A binder for this site on the Roseobacteraceae head-tail adaptor protein faced a mixed chemical problem. The surface combined long, flexible, charged side chains, many of them arginines, with exposed loop backbone and a few hydrophobic residues. Covering polar groups like these means stripping away their water and offering something in return.

Target sequence: MIPAGKLDRSIKIERQTETVAASGAVSKAWAPVVTLRAQVLTASTEERLHGFGALDSDVTVFRVRWRNDLKNSDRIIFDGTAYEIDRITEQGRRAALDLYGKAIT

Starting minibinder, 93 residues: SIELTEKQQDFYNELMNSIDSVALNYIEKNKIDEDKYKKPIAKISYIVKVVVHKNINSAEELKDLIKKELGDVISSELMEKLMKKIEEVYKQQ

Predicted starting complex, target first:
């Protein structure tokens, strides 16, 4: 369980939706799902090596309260930057989720 | 520290996710500093944890405790939104 005081930032979760125009054309757009409180963590070089495999790129970790409705295909909007979710891991027994985000440039 | 059973943890998470969503939407809509309600929500989190741990299945008891402890700290509009959301979550149990 994350102490609520550690969740000192906010993030927006977006999900891709499809719409079909009257012409039959399919378009995809990002729509908001939820805004969450989050703790923002960054992995250090030592943490990456300690995890039995160096990460080849910087990863931003967003720690949120546990919930069962987030998808790896969702994206995170934080401080004006979009992040694709690389993976979602559970911390403790349903205490938190770590969302591993890579910035979309 | 308070240790919750699996079902208690799930209900705590549902309540707090709902409360956070209400507070964050209110903050964004009214262009309020995000830090204004950080400590009040942390206190709500503790109250919710205690009520859930005691297996109190009363939306009224949780609502009353939050009003008592935070009634002079958060706006009446936010309090009203929180009270409504808590009632909704308990009805789904």
């Amino acid at each position: 369980m994350i102490p609520a005081g550690k969740l000192d930032r906010s993030i927006k979760i977006e999900r891709q939706t499809e719409t079909v125009a009257a012409s039959g054309a399919v378009s995809k757009a990002w729509a908001p799902v939820v805004t969450l409180r989050a703790q923002v963590l960054t992995a250090s070089t030592e943490e990456r090596l300690h995890g039995f495999g160096a990460l080849d790129s910087d990863v931003t970790v967003f720690r949120v309260r546990w919930r069962n409705d987030l998808k790896n295909s969702d994206r995170i909007i934080f401080d004006g930057t979009a992040y694709e979710i690389d993976r979602i891991t559970e911390q403790g027994r349903r205490a938190a989720l770590d969302l591993y985000g890579k910035a979309i440039t | 520290s308070i240790e919750l059973t699996e079902k208690q943890q799930d209900f705590y998470n549902e309540l707090m996710n709902s409360i956070d969503s209400v507070a964050l939407n209110y903050i964004e809509k009214n262009k309020i500093d995000e830090d204004k309600y950080k400590k009040p929500i942390a206190k709500i989190s503790y109250i919710v944890k205690v009520v859930v741990h005691k297996n109190i299945n009363s939306a009224e008891e949780l609502k009353d405790l939050i009003k008592k402890e935070l009634g002079d700290v958060i706006s009446s509009e936010l309090m009203e939104k929180l009270m409504k959301k808590i009632e909704e979550v308990y009805k789904q149990q």

Nothing here was measured in an experiment; all structures and binding effects were computational predictions.

In the starting model, the binder's first helix made most of the interface, running from target R93 and R94, past R65, to the strands carrying R37 and K12. The second helix added contacts near the target's N-terminus. Each candidate carried one mutation and was compared with the baseline, meaning the best design up to that point.

## Candidate 1: L24R

L24R drew a flag for a large predicted affinity loss. Binder L24, in the first helix, had rested against target T35, L36 and R37, and with arginine there the complex could not be modelled reliably. The mutation probably spoiled a snug nonpolar fit while bringing a positive charge up to target R37. The starting design remained the baseline.

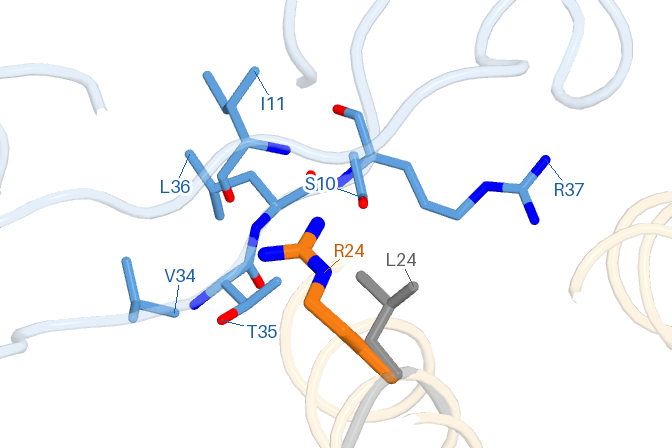
L24R is overlaid on the baseline pose, with the old side chain in gray, the new one in orange and target residues, including T35, L36 and R37, in blue. In every panel, a dashed line is a polar contact in that particular model; the text follows the consensus of the predictions, so the two can differ.

## Candidate 2: N13K

The N13K substitution was predicted to reduce affinity sharply. Binder N13, in the first helix, had hydrogen-bonded to the backbone of target R94, whereas the lysine version had no dependable binding mode. Lysine was plausibly too long to reproduce that bond, and its charge unwelcome beside target R93 and R94. It was not kept.

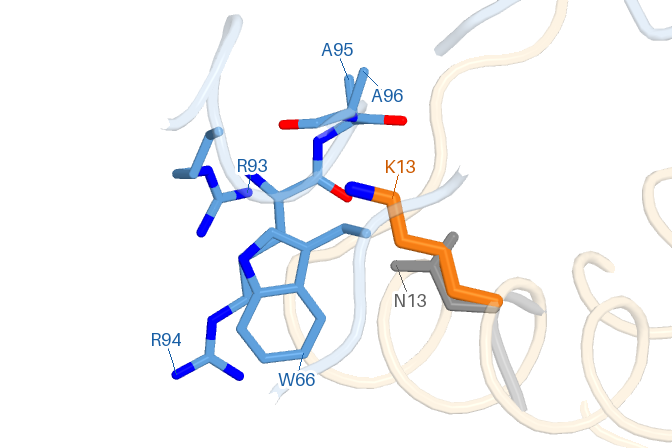
N13K is superimposed on the baseline pose near target W66, R93 and R94.

## Candidate 3: S76D

The short version for S76D: likely no change in predicted binding. Position 76 lay in the binder's fourth helix, where neither serine nor aspartate made a consistent contact with the target. An extra negative charge so far from the interface apparently counted for little, and the baseline kept its serine.

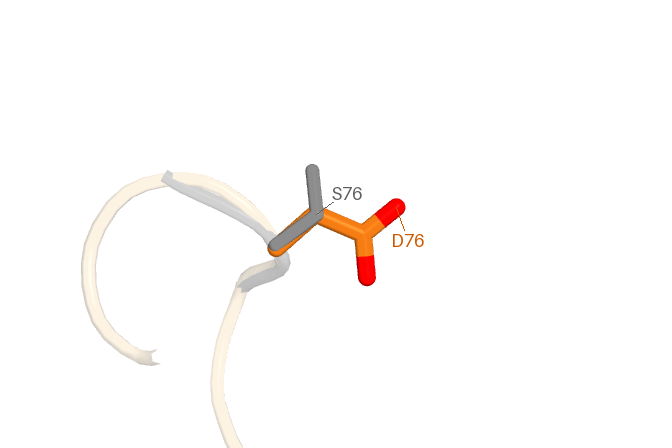
S76D is shown with no target residue close enough to be drawn.

## Candidate 4: N13D

The thing to know about N13D is that it weakened the predicted interaction. The hydrogen bond to the backbone of target R94 disappeared, and aspartate only grazed target W66 and R94, although binder Q9 picked up contact with target M1. Aspartate matches asparagine in size but cannot donate a hydrogen bond. Together with the lysine result, this suggested that the position needed a short, neutral donor, and N13 stayed.

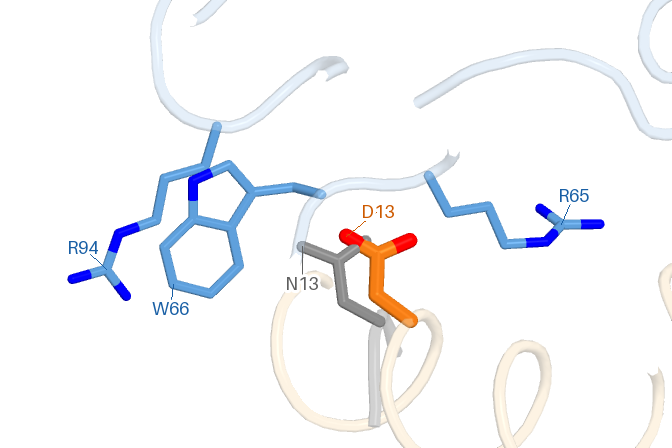
N13D is shown beside target R65, W66 and R94.

## Candidate 5: N17D

By prediction, N17D made the binder bind far worse. Binder N17, midway along the first helix, had lain against target R65 and hydrogen-bonded to R67 and the backbone of W66. The aspartate version gave no trustworthy complex and was dropped. An acid might have seemed attractive between arginines, but losing the amide's bond to the backbone may have mattered more.

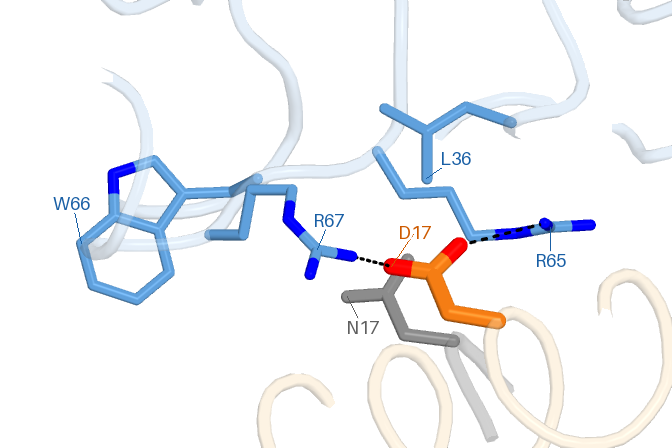
N17D appears with target L36, R65, W66 and R67.

## Candidate 6: E34M

E34M was flagged for a predicted loss of affinity. Binder E34, in the second helix, had hydrogen-bonded to target S10, while methionine leaned on target D8, R9 and R37 instead. Binder D20 gained a salt bridge to target R37, but the hydrogen bonds from binder Y12 to target R65 and from binder N17 to target R67 were lost. The new packing apparently did not repay the lost polar contacts and negative charge, so E34 stayed.

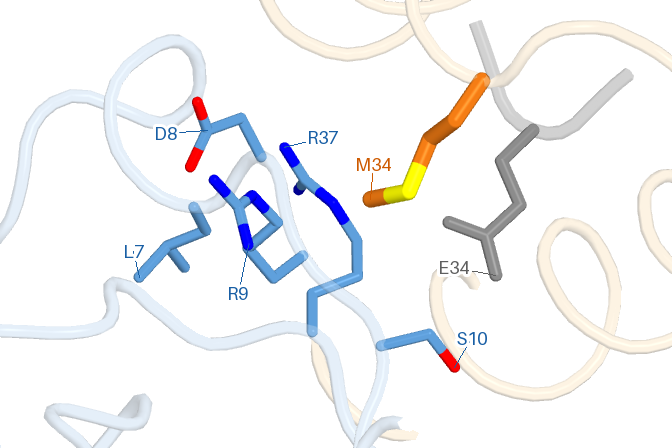
E34M is shown among target D8, R9, S10 and R37.

## Candidate 7: D10S

The D10S substitution greatly reduced computed affinity. Binder D10, in the first helix, had lain against target R94 and formed a salt bridge with it, but serine managed only a hydrogen bond. Binder E6 also lost its packing against target R93, and binder N17 its bond to target R67. A small neutral group seemed too weak an anchor for this end of the helix, and it was discarded.

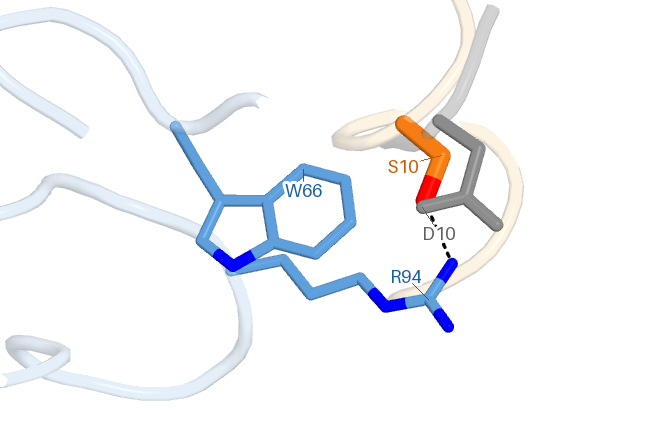
Binder mutation D10S is shown with target W66 and R94.

## Candidate 8: D10Q

In short, D10Q was expected to bind worse. Glutamine also replaced the salt bridge to target R94 with a hydrogen bond, and binder N17 again lost its bond to target R67. The longer side chain did less damage than serine, but both results pointed to the charge as the useful feature. The baseline was unchanged.

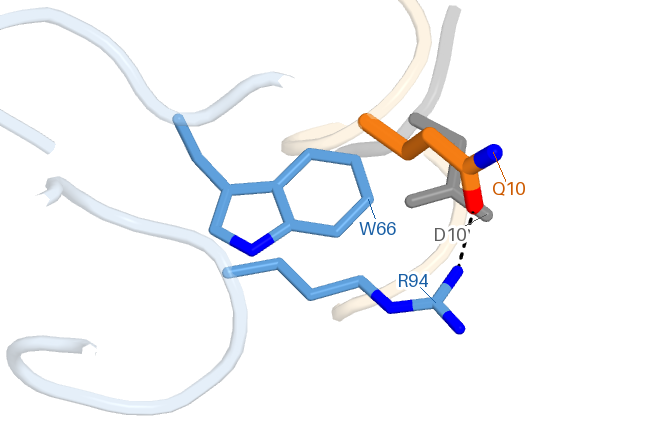
D10Q appears next to target W66 and R94.

## Candidate 9: M16Y

The main point about M16Y is that it severely weakened the modelled interaction. Binder M16, in the first helix, had nestled against target R65, and the tyrosine version could not be placed on the target with confidence. Methionine can bend around an arginine side chain, whereas a rigid ring may have crowded it. The mutation was left behind.

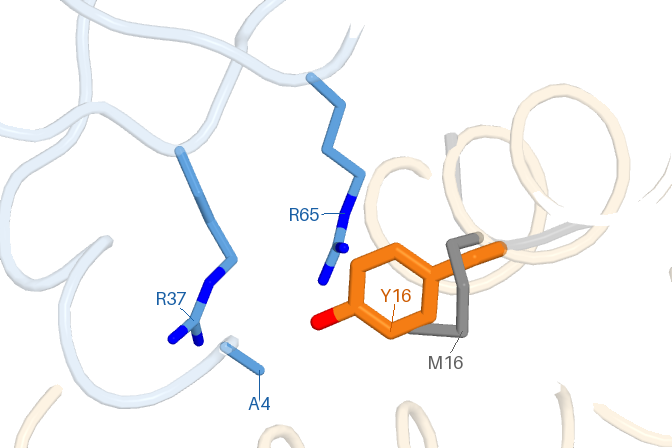
M16Y is laid onto the baseline pose near target A4, R37 and R65.

## Candidate 10: N17Q

N17Q made the binder a much poorer predicted partner. No reliable complex emerged to preserve asparagine's contacts with target R65, W66 and R67. Glutamine kept the amide and added just one methylene, so reach seemed to matter here as well as hydrogen-bonding chemistry. N17 was retained.

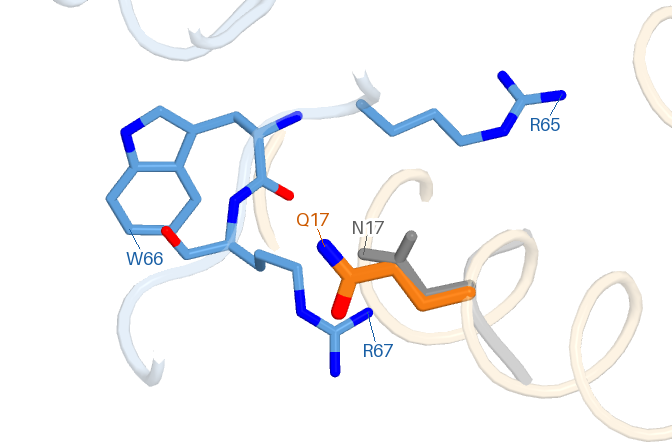
N17Q is overlaid on the baseline pose beside target R65, W66 and R67.

## Candidate 11: M16F

The flag on M16F was a large predicted drop in affinity. As with tyrosine, replacing the methionine that lay against target R65 left the binding mode unresolved. Phenylalanine has no hydroxyl, which made the bulky ring the likelier cause in both cases. The baseline kept M16.

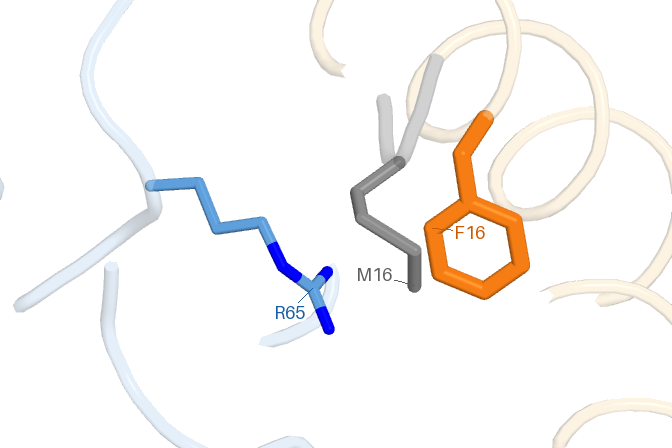
M16F is shown with target R65.

## Candidate 12: Y12L

The Y12L substitution was roughly neutral for predicted affinity. At this first-helix position, leucine preserved tyrosine's contact with target M1 but gave up its hydrogen bond to target R65. Elsewhere, target R37 gained a salt bridge from binder D20, packing from binder I41 and a hydrogen bond from binder S45, while binder E6 lost its packing against target R93 and binder N17 its bond to target R67. These shifts may have cancelled out, and the mutation was not carried forward.

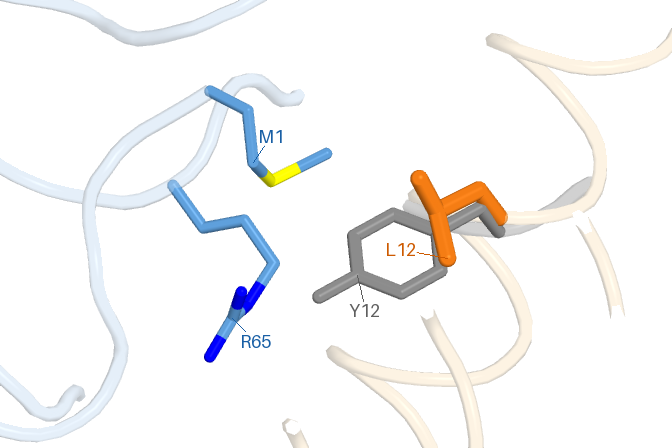
Y12L appears with target M1 and R65.

## Candidate 13: E28Q

The short version for E28Q: much worse predicted binding. Binder E28, near the end of the first helix, had formed a salt bridge with target K12, and the glutamine version found no convincing position on the target. Because glutamine has nearly the same shape, the missing charge was the most likely cause. E28 stayed.

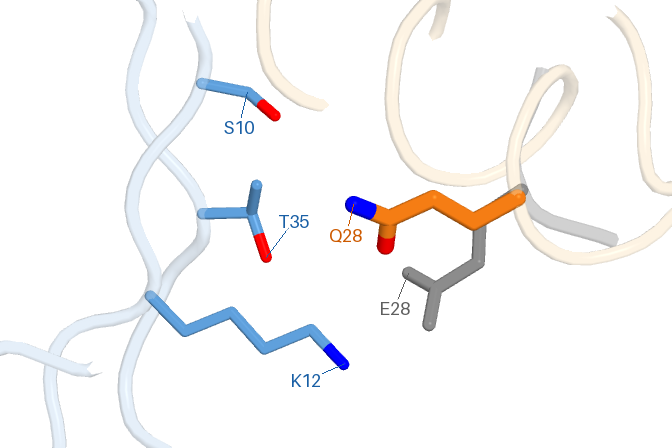
E28Q is shown near target S10, K12 and T35.

## Candidate 14: D10H

What mattered about D10H was that it weakened the computed interaction. Histidine settled against target W66 and R94 without a salt bridge. Binder Q9 and L24 gained contacts with target M1 and S10, respectively, while binder Y12 and N17 lost their hydrogen bonds to target R65 and R67. Added packing seemed no substitute for the carboxylate, and the baseline held.

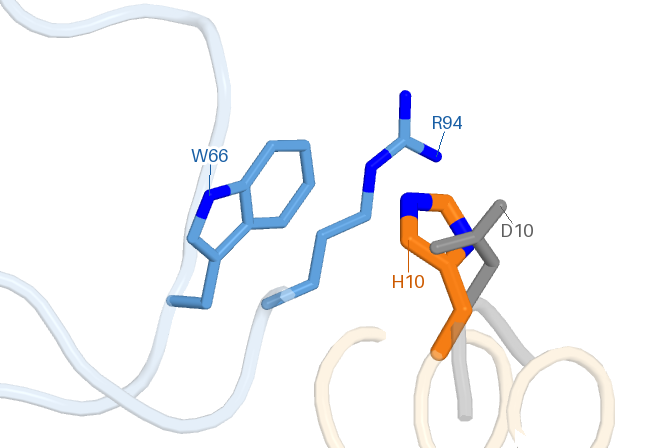
D10H is shown alongside target W66 and R94.

## Candidate 15: I41K

With I41K, the binder was predicted to bind far worse. Binder I41, in the second helix, had only brushed target R37, yet lysine left no credible complex. Losing so light a contact hardly explained the result; repulsion from target R37 and nearby R65 was the more plausible reason. The mutation was dropped.

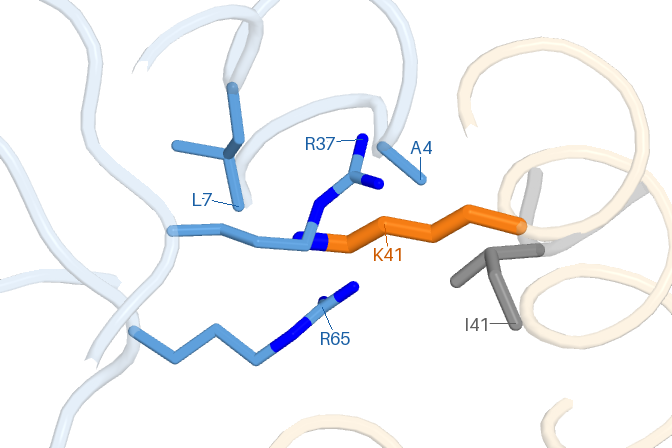
I41K is superimposed on the baseline pose among target A4, L7, R37 and R65.

## Candidate 16: N17I

N17I was flagged for a steep loss of predicted affinity. Isoleucine's side chain could not supply asparagine's hydrogen bonds to target R67 and the W66 backbone, and the complex was again too uncertain to interpret. An acid, a longer amide and a hydrophobe had all fared badly, suggesting a need for asparagine's particular length and polarity. N17 remained.

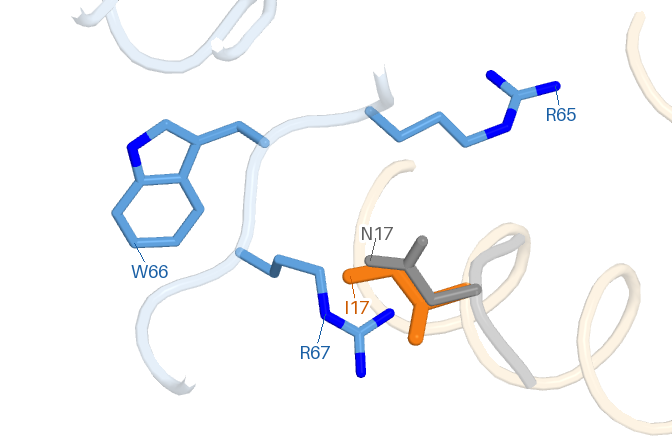
N17I appears beside target R65, W66 and R67.

## Candidate 17: A42D

The A42D substitution enhanced predicted affinity. Binder A42, in the second helix, had touched target A4, and aspartate kept that contact while adding a salt bridge to target R37. That arginine also gained a salt bridge from binder D20 and packing from binder I41, though binder L4 lost contact with target M1. The new acid probably helped hold target R37 between the binder's helices. This candidate became the baseline.

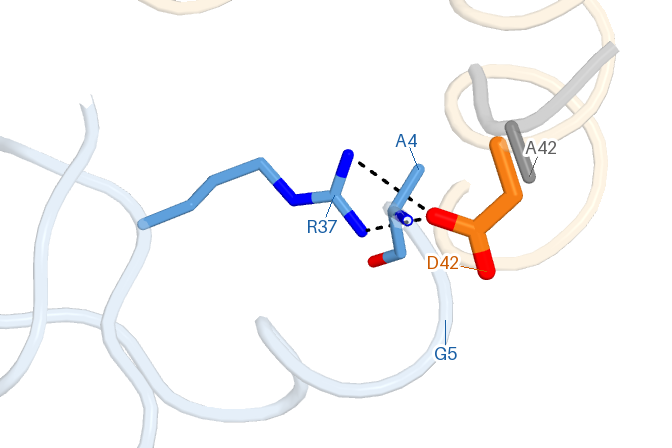
A42D is shown with target A4, G5 and R37.

## Candidate 18: S21E

In brief, S21E, added on top of A42D, was expected to bind better. Binder S21, in the first helix, had made no consistent target contact, whereas glutamate reached target V34. No salt bridge appeared, so the gain may have come from the longer side chain's packing, its greater helix propensity or general attraction to a positive surface. The contacts did not settle which. The new baseline carried both mutations.

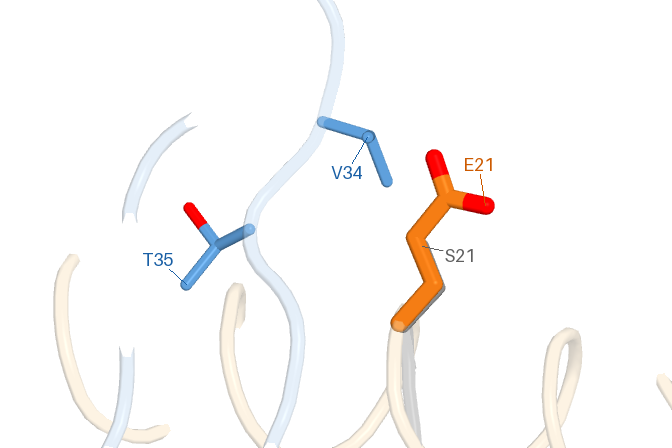
S21E appears next to target V34 and T35.

## Candidate 19: S45D

The thing to know about S45D is that it strengthened the predicted interaction. Binder S45, a helical turn from D42, had only skimmed target R65. Aspartate formed salt bridges with target R37 and R65 and rested against target A4, apparently completing an acidic cluster with binder D20 and D42. Binder N17 lost its hydrogen bond to target R67, suggesting that this particular bond was dispensable. The mutation was kept.

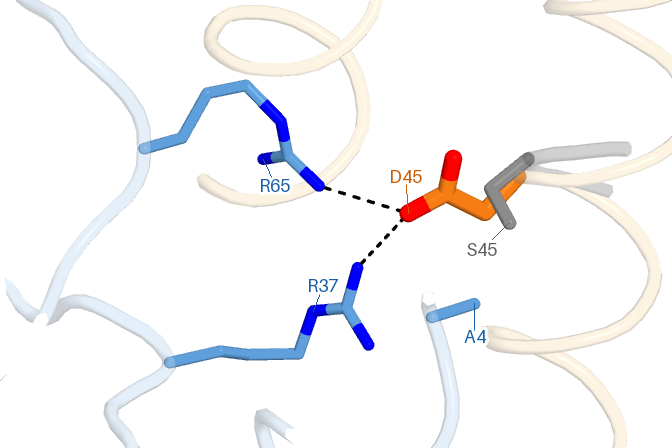
S45D is shown among target A4, R37 and R65.

## The resulting design

The best design combined A42D, S21E and S45D. It was predicted to bind far better than the start, with a confidently modelled interface.

Final sequence: SIELTEKQQDFYNELMNSIDEVALNYIEKNKIDEDKYKKPIDKIDYIVKVVVHKNINSAEELKDLIKKELGDVISSELMEKLMKKIEEVYKQQ

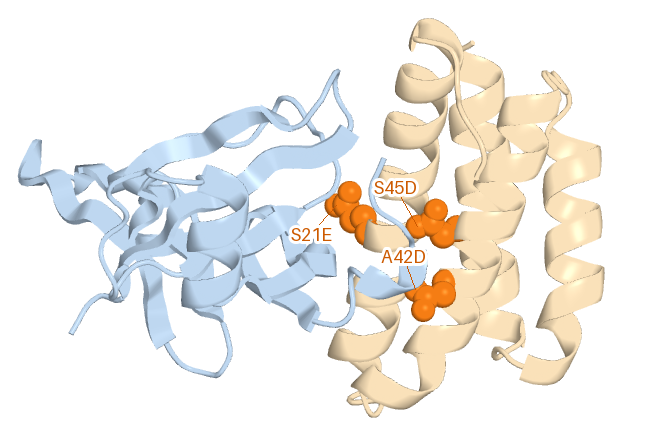
The whole final complex is shown with the target in pale blue, the binder in pale orange and the side chains changed by S21E, A42D and S45D as orange spheres.

## What this target wanted from a binder

Above all, the predictions favored carboxylates within reach of the target's basic side chains. Binder D20, D42 and D45 surrounded target R37, with D20 and D45 also engaging target R65. At the ends of the first helix, binder E6 and D10 paired with target R93, D10 also with target R94, and binder E28 with target K12. Glutamate was also preferred at binder positions 21 and 34. Binder E6 and D20 were never mutated, so their importance rested on modelled contacts alone.

Between those charges, the predictions favored close fit: asparagines at binder positions 13 and 17 to bond with target backbone, a flexible methionine at 16 against target R65, and leucine at 24 against target T35, L36 and R37. Binder position 12 accepted either tyrosine or leucine against target M1.

They disfavored positive charge at binder positions 13, 24 and 41, aromatic rings at 16, removal of the acids at 10, 28 and 34, and every replacement tried at 17. Negative charge still needed the right placement. It made no predicted difference at distant position 76 and hurt when it displaced the backbone-binding asparagines, but helped where it replaced a small side chain facing the target.